# Designing a minibinder for a Rhodocyclus STAS/SEC14 domain protein

The target is a STAS/SEC14 domain-containing protein from Rhodocyclus, possibly just one domain of it. The binding site is a largely helical surface, rich in tryptophan and bordered by loops and charged side chains.

Target sequence: MILTDRQPHRVEVTVLGEFELADFKQFETLFDEVLAGDAPVDLYFDLRGMAGFTVDVAWEEVVFSRQHGKDFRRIAVIAEHRWEAWAVWLTKLSAQAELRVFADEEGARGWLAGAL

Starting binder, a helical miniprotein of 93 residues: SLAKEAAEKIFDLVKNNPKEEVKEKLKKVIKNLKEIEGFDDEDDLQEAQLFFFLAIQYIVENPDGDDETKEDFKKQLEGFSEKTLKKIIKALQ

Here is the predicted structure of the unmutated complex.
Amino acid sequence: MILTDRQPHRVEVTVLGEFELADFKQFETLFDEVLAGDAPVDLYFDLRGMAGFTVDVAWEEVVFSRQHGKDFRRIAVIAEHRWEAWAVWLTKLSAQAELRVFADEEGARGWLAGAL
Amino acid sequence: SLAKEAAEKIFDLVKNNPKEEVKEKLKKVIKNLKEIEGFDDEDDLQEAQLFFFLAIQYIVENPDGDDETKEDFKKQLEGFSEKTLKKIIKALQ
């Protein structure tokens, strides 16, 4: 299950429990709406409540990243230490975006609000 | 090495199956992995999930059989615990 919030040029997602295909499709719909307004788009993912993700989501995430490689500016991920290797690997999926991992929302929001 | 063996099983899965079947076979592998006795630690489960994310990226990004991608995948697996790699190899059988 996810909670979403639309901001100008930013999509905010909080994952609660399993991240499932229906959740990813909900995110994609919101991302497409924000991207249609103006590119590039910032992403905010709070993964602290994530228990795991399905194979369908992992597959679609890789496909999505290849489709939108130039559409991102900054990707902030809030995650626990055990997800750090995975978050670093996600950086390789978006060649033109900056991706950073944060311990809390204050750091993530401060970075996304800042200039390049 | 266990990392090499795990990688080779993923290479074989990709080589021996139509692309549209690979995803469903990975779902079966993950289901089998959850049923292996002693695989109930949250950190072990998250490490296993990372393995399958890396495997999926290799599968999606390697349509041309790029040797560089294969080598990078093997190197990524060298950081995984032997406990997790043994369980993954068992589930891939």

All structures and outcomes here come from computation, not from experiment. Every mutation is in the binder, and each mutant is built on and compared with the current lead, the best design up to that point.

## The hydrophobic centre

Binder Ile56, in helix 3, rests on the target's Ala58 and Trp59. Would ordering I56L give me a better binder?

Result: No, it is predicted to be worse. The mutant has no reliable docked position. Leucine is the same size as isoleucine but branches farther from the backbone, so shape probably matters here.

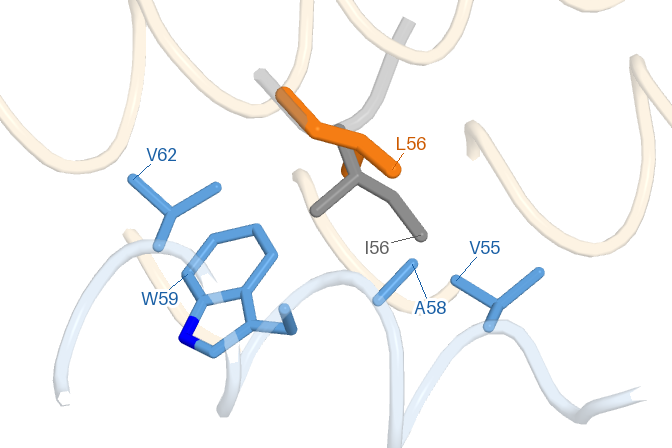
I56L beside the target's Ala58 and Trp59, with the old side chain gray, the new one orange and target residues blue. Throughout, dashed lines are the polar contacts of just the one model drawn; the text follows the consensus of the predictions, so the two can differ.

Binder Phe53 lies among the target's Phe53, Ala58, Val62, Trp86, Trp89, Leu90 and Leu93, while binder Glu61 touches target Arg66. What happens to binding with F53I and E61D?

Result: Predicted binding stays put. Ile53 reaches only the target's Phe53, Trp86 and Trp89, and Asp61 forms a salt bridge with Arg66. The bridge may offset the lost packing, or neither may matter much.

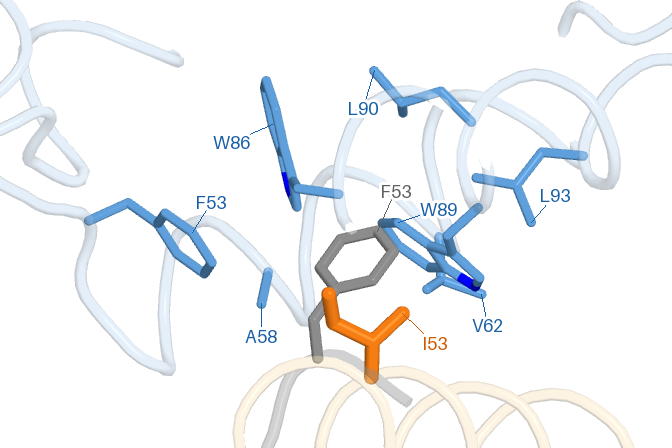
F53I among the target's Phe53, Trp86 and Trp89.

## The flanks and the ground between them

Binder Lys23, in helix 2, lies against target Trp59 and forms a salt bridge with Asp56. Binder Gln46, in helix 3, touches target Trp83 and hydrogen-bonds to Arg82. Does K23I with Q46W improve binding, or is it a liability?

Result: It is a large predicted liability. No dependable complex emerges. Losing the lysine's charge or crowding position 46 could each be responsible.

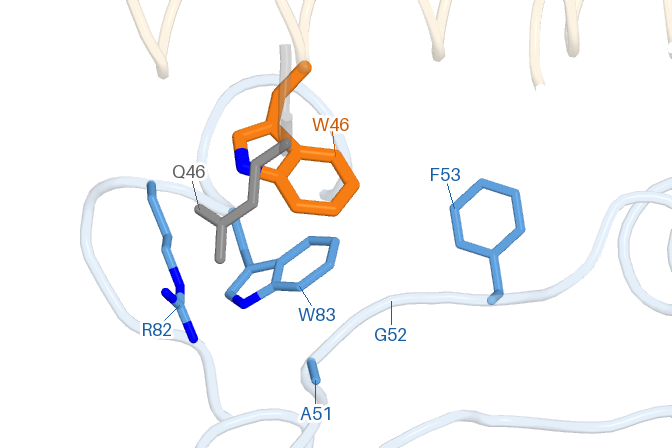
Q46W near the target's Arg82 and Trp83.

Binder Lys27 touches target Val55 and pairs with Asp56, while binder Asp43 only grazes target Arg82. Would K27N with D43Y give me a better binder?

Result: No, the prediction is for an equivalent one. Asn27 still touches Val55, and Tyr43 finds no lasting partner. The lost salt bridge seems dispensable, though binder Lys19 settling on target Trp59 may compensate.

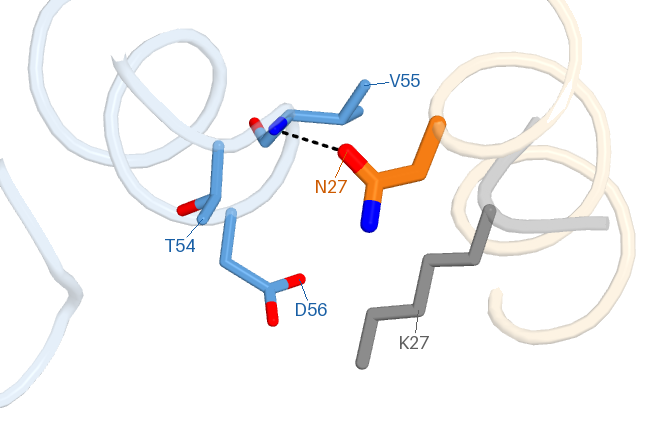
K27N beside the target's Val55 and Asp56.

What happens when K23D and Q46E put acids in place of the lysine that pairs with target Asp56 and the glutamine that bonds to target Arg82?

Result: Predicted binding decreases sharply. The mutant cannot be placed with confidence. Asp23 would plausibly repel Asp56, but a cost from Glu46 cannot be excluded.

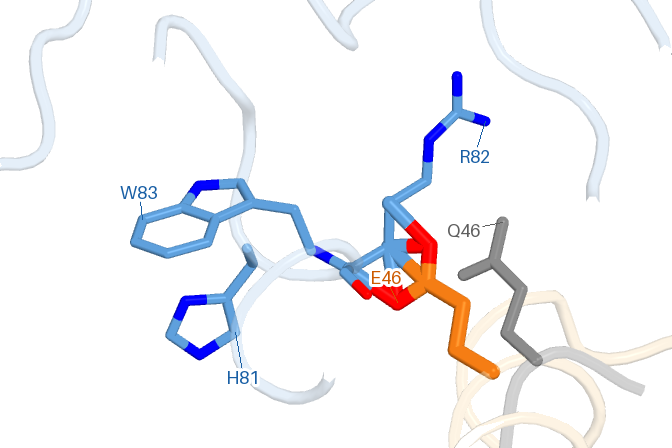
Q46E near the target's Arg82 and Trp83.

Binder Phe53 fills the hydrophobic patch around the target's Trp86 and Trp89. Does F53Q help or hurt?

Result: Neither; it is neutral in the model. Gln53 touches the target's Ala58 and Trp86 and hydrogen-bonds to target Glu61, while binder Gln49 gains contact with target Phe53. These gains may make up for the ring, which is less essential than its many contacts suggest.

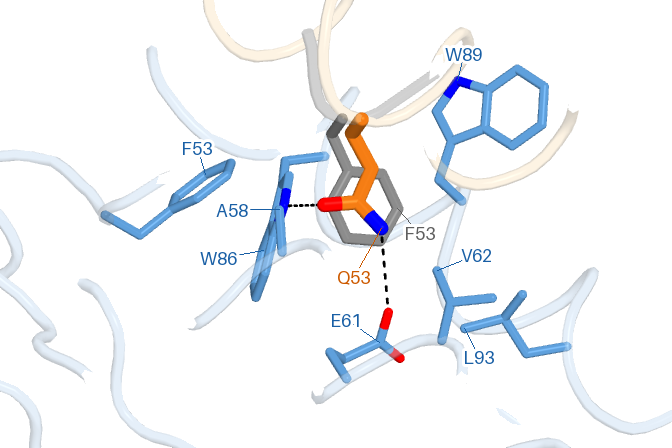
F53Q among the target's Ala58, Glu61 and Trp86.

Binder Leu26, in helix 2, only brushes target Trp59. Would ordering L26D give me a better binder?

Result: No, it is expected to be far worse. No credible binding arrangement is found. So slight a contact hardly explains this; the leucine may support the binder's own fold, where a buried charge would be costly.

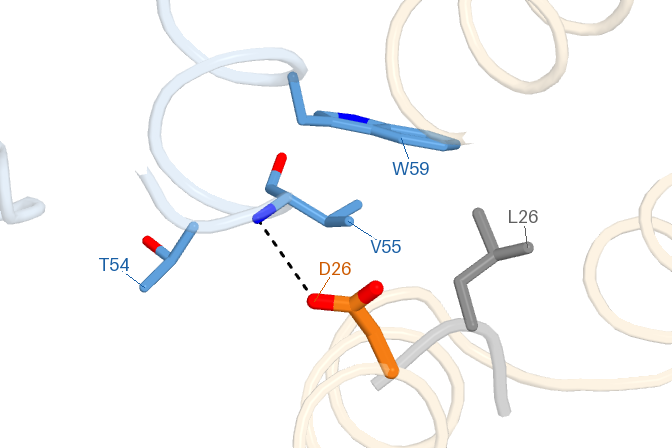
L26D near the target's Val55 and Trp59.

## Around the target's Val55, Trp59 and Trp89

Binder Gln46 bonds to target Arg82 and touches Trp83, and binder Ile56 rests on target Ala58 and Trp59. What happens with Q46A and I56V?

Result: Predicted binding increases, and this mutant becomes the current lead. Both smaller residues keep their packing partners, although the hydrogen bond goes. The binder's Lys19, Leu26 and Lys27 gain contact with the target's Trp59, Val55 and Asp56, respectively. Less bulk may let helix 2 sit closer, but neither mutation can be credited alone.

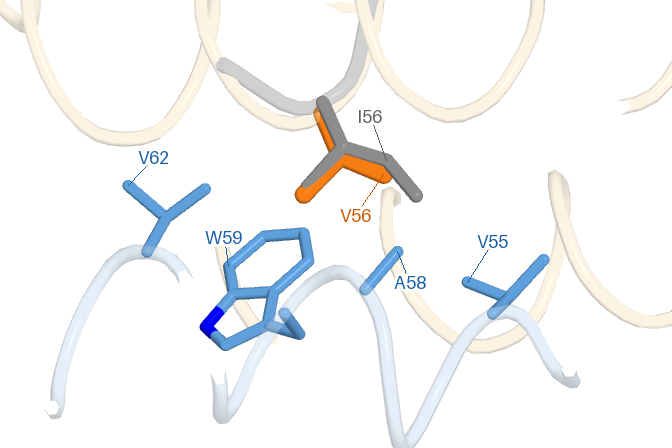
I56V beside the target's Ala58 and Trp59.

Binder Lys23 still contacts the target's Asp56 and Trp59, and binder Leu54 leans on target Trp89. Is K23L with L54F an improvement or a liability?

Result: It is a severe liability in the prediction. Leu23 keeps Trp59 but loses the salt bridge, and Phe54 stays on Trp89, which binder Gln76 no longer touches. Every replacement of Lys23 so far removes its positive charge and fares badly, though always alongside another mutation.

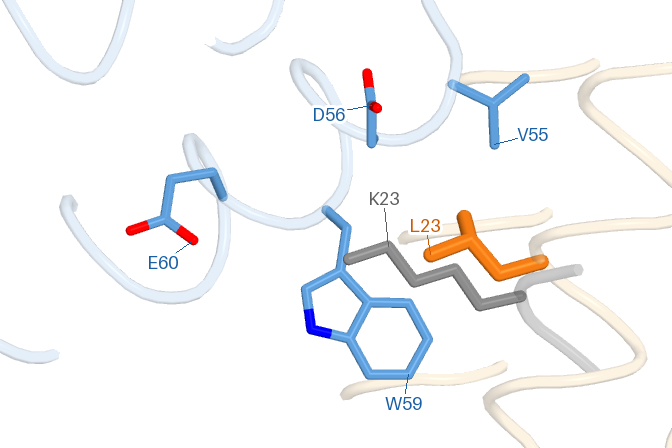
K23L near the target's Asp56, Trp59 and Glu60.

In the current lead, binder Ile30 hardly reaches target Val55, and binder Gln57 lies against target Leu93. Would I30F with Q57A give me a better binder?

Result: Yes, it is predicted to be better, and both mutations carry forward. Phe30 sits against Val55, as binder Phe52 now does, while Ala57 merely skims target Val62. Fuller burial of Val55 is a plausible reason, though trimming position 57 may also contribute.

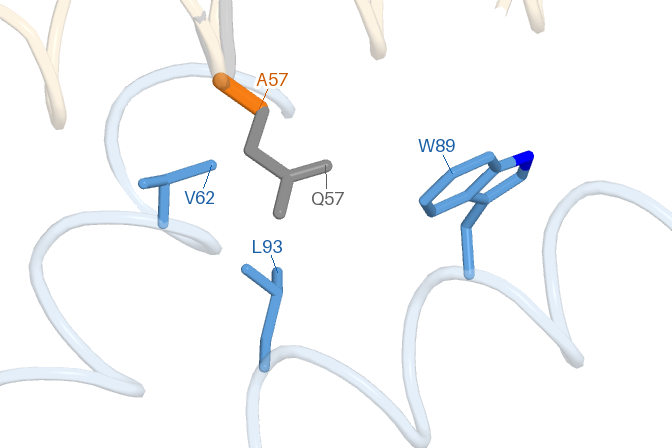
Q57A near the target's Val62, Trp89 and Leu93.

Binder Leu54 touches target Trp89, and binder Val56 touches target Ala58 and Trp59. What happens with L54Y and V56L?

Result: Computed binding drops steeply. Tyr54 stays on Trp89 and Leu56 adds target Val55, but binder Lys23 loses its packing against target Asp56, and binder Glu42 its packing against target Arg82. Extra bulk may disturb how the helices sit. This agrees with I56L and hints that position 56 prefers branching close to the backbone, as in valine or isoleucine.

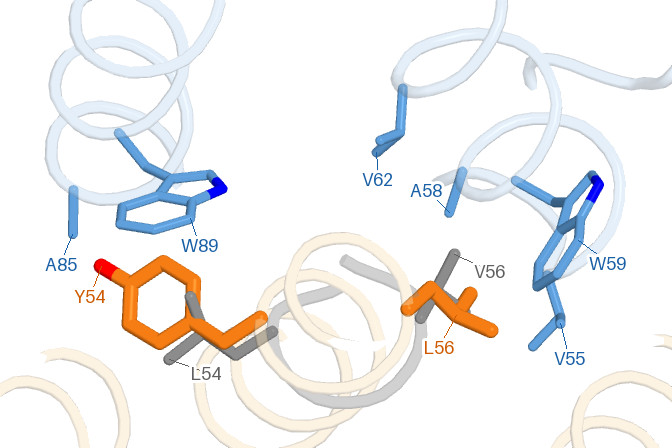
V56L and L54Y near the target's Val55, Ala58, Trp59 and Trp89.

## The target's Trp83 and the neighbouring loop

Binder Ala46 sits against the target's Arg82 and Trp83. Binder Gln49 touches target Trp83 and Phe53, hydrogen-bonding to the latter's backbone. Does A46E with Q49M improve binding, or is it a liability?

Result: It is a major predicted liability. Glu46 gains a salt bridge with Arg82 and Met49 adds target Gly52, but the backbone hydrogen bond disappears and binder Phe52 leaves target Val55. Methionine cannot supply that bond, which may outweigh the new charge pair; Glu46 may also fit poorly.

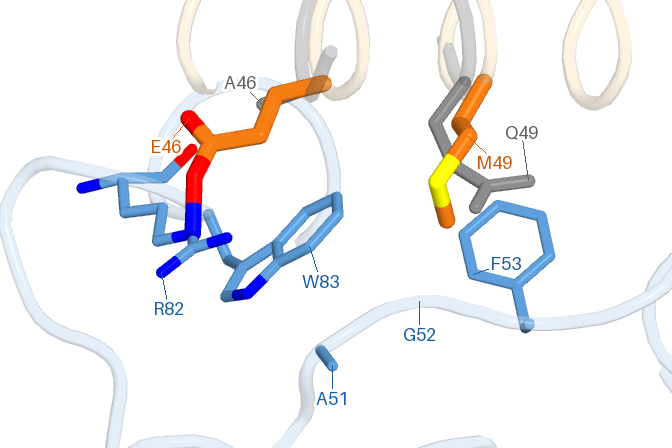
Q49M and A46E near the target's Gly52, Phe53, Arg82 and Trp83.

Would ordering Q49H, which replaces only that glutamine between the target's Phe53 and Trp83, give me a better binder?

Result: Yes, the model favors it, and it becomes the current lead. His49 keeps the backbone hydrogen bond and lies against the target's Gly52, Phe53 and Trp83. Binder Lys34 now also bonds to that backbone, and binder Gln76 to target Trp89. Histidine probably suits this spot because it combines a flat ring for packing with nitrogens for hydrogen bonding.

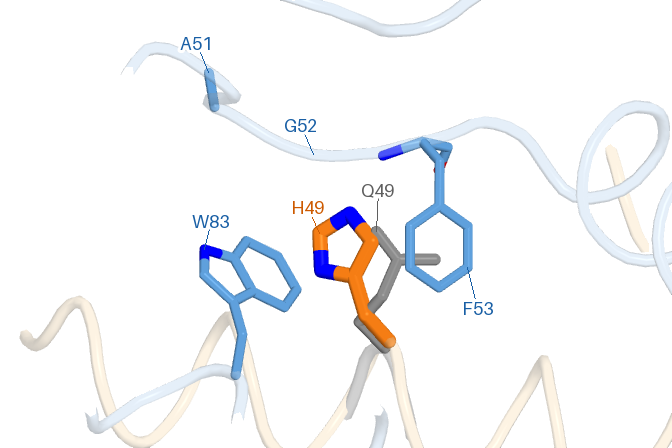
Q49H among the target's Gly52, Phe53 and Trp83.

## The charged rim

Binder Glu42 forms a salt bridge with target Arg82 but lies near the like-charged Glu80. Binder Val60 touches the target's Trp59 and Val62. What happens with E42K and V60L?

Result: Predicted binding is essentially unchanged. Lys42 still lies against Arg82, and Leu60 keeps valine's partners. Relief from Glu80's repulsion may balance the lost salt bridge.

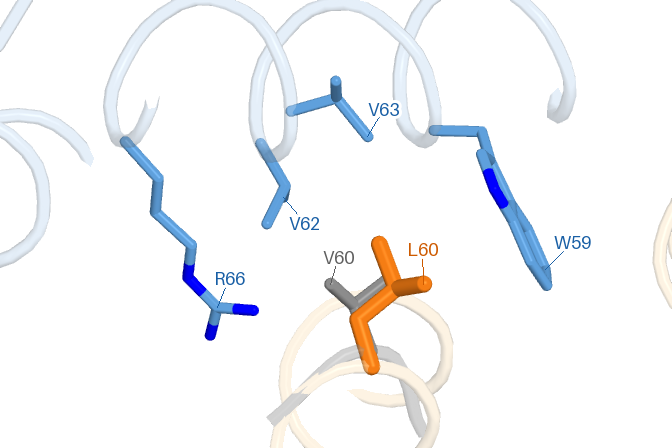
V60L beside the target's Trp59 and Val62.

Binder Glu42 and Ala46 both rest on target Arg82, with Ala46 also on Trp83. Does E42D with A46S help or hurt?

Result: It hurts predicted binding greatly. Neither new residue holds a steady contact, the binder shifts, and its Lys23 and Lys34 lose salt bridges with the target's Glu60 and Glu18, although Lys23 pairs with Asp56 instead. Aspartate may be too short and serine too polar to hold this end, and both favor helices less than the residues they replace.

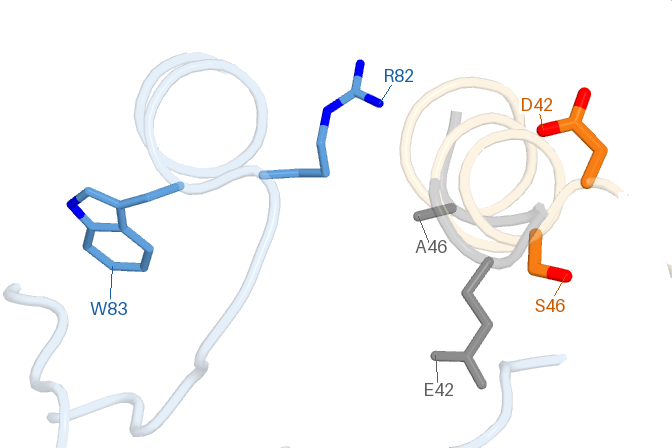
A46S and E42D near the target's Arg82 and Trp83.

Binder Phe53 occupies the hydrophobic centre, and binder Glu61 now has a salt bridge with target Arg66. Would F53I with E61R give me a better binder?

Result: No, it is predicted to be much worse. Ile53 touches only the target's Phe53, Ala58 and Trp86, Arg61 scarcely meets Arg66, and binder Gln76 loses its bond to target Trp89. F53I was tolerated alongside E61D, so charge repulsion is the likelier culprit, although that comparison involves an earlier lead.

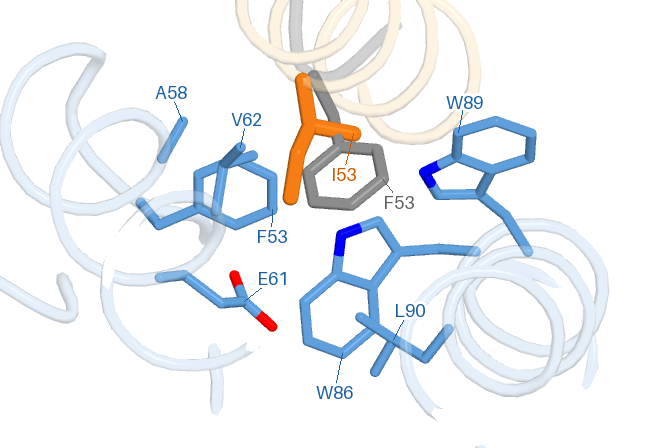
F53I among the target's Phe53, Ala58 and Trp86.

Binder Glu42 pairs with target Arg82, and binder Phe52 covers target Val55. What happens with E42Q and F52T?

Result: Modelled binding decreases. Both new residues still touch those partners, but the Arg82 salt bridge goes, as do binder Glu61's bridge to target Arg66 and binder Lys34's bond to the target backbone. Since the E42K mutant tolerates losing the acid, reduced cover for Val55 may matter more.

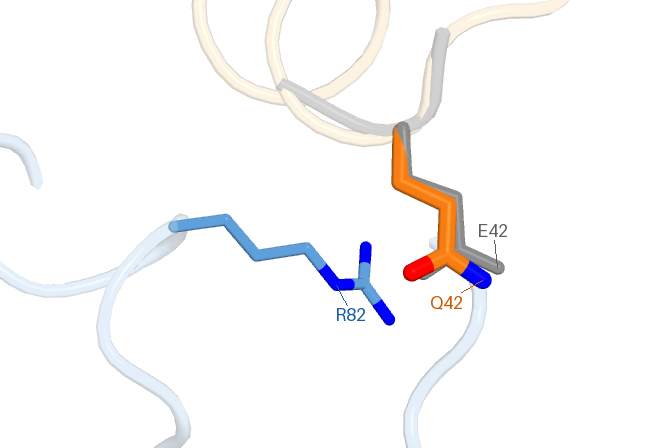
E42Q beside the target's Arg82.

## What this target wants from a binder

The best design overall carries I30F, Q46A, Q49H, I56V and Q57A. It is predicted to bind far better than the starting binder, with a confidently modelled interface.

Final sequence: SLAKEAAEKIFDLVKNNPKEEVKEKLKKVFKNLKEIEGFDDEDDLAEAHLFFFLAVAYIVENPDGDDETKEDFKKQLEGFSEKTLKKIIKALQ

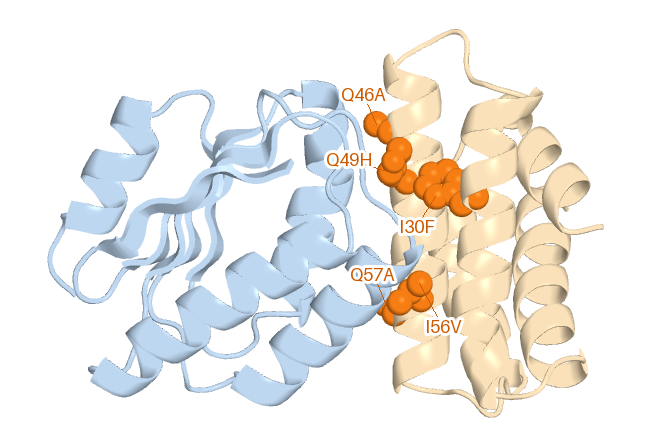
The final complex, with the target pale blue, the binder pale orange and side chains that differ from the start as orange spheres.

The predictions favor close nonpolar packing without excess bulk, though most of the evidence comes from paired mutations. On the binder, that means Phe30 and Phe52 over target Val55, Val56 against target Ala58 and Trp59, Leu54 on target Trp89, and alanine at 46 and 57. Binder position 53 has the broadest hydrophobic contacts, yet accepts glutamine in the starting design. The clearest single gain is binder His49, which packs against the target's loop and Trp83 while bonding to the loop's backbone.

At the edges, the predictions favor keeping binder Lys23 near the target's Asp56 and Glu60, and an acid at binder position 61 facing target Arg66. Positions 27, 42, 43 and 60 appear more forgiving. The changes to avoid are leucine at 56 and aspartate at 26, each harmful alone in the model. Aromatics at 54, tryptophan, glutamate or serine at 46, aspartate at 42, methionine at 49, threonine at 52 and arginine at 61 are suspect too, as each appears only in poorly performing pairs.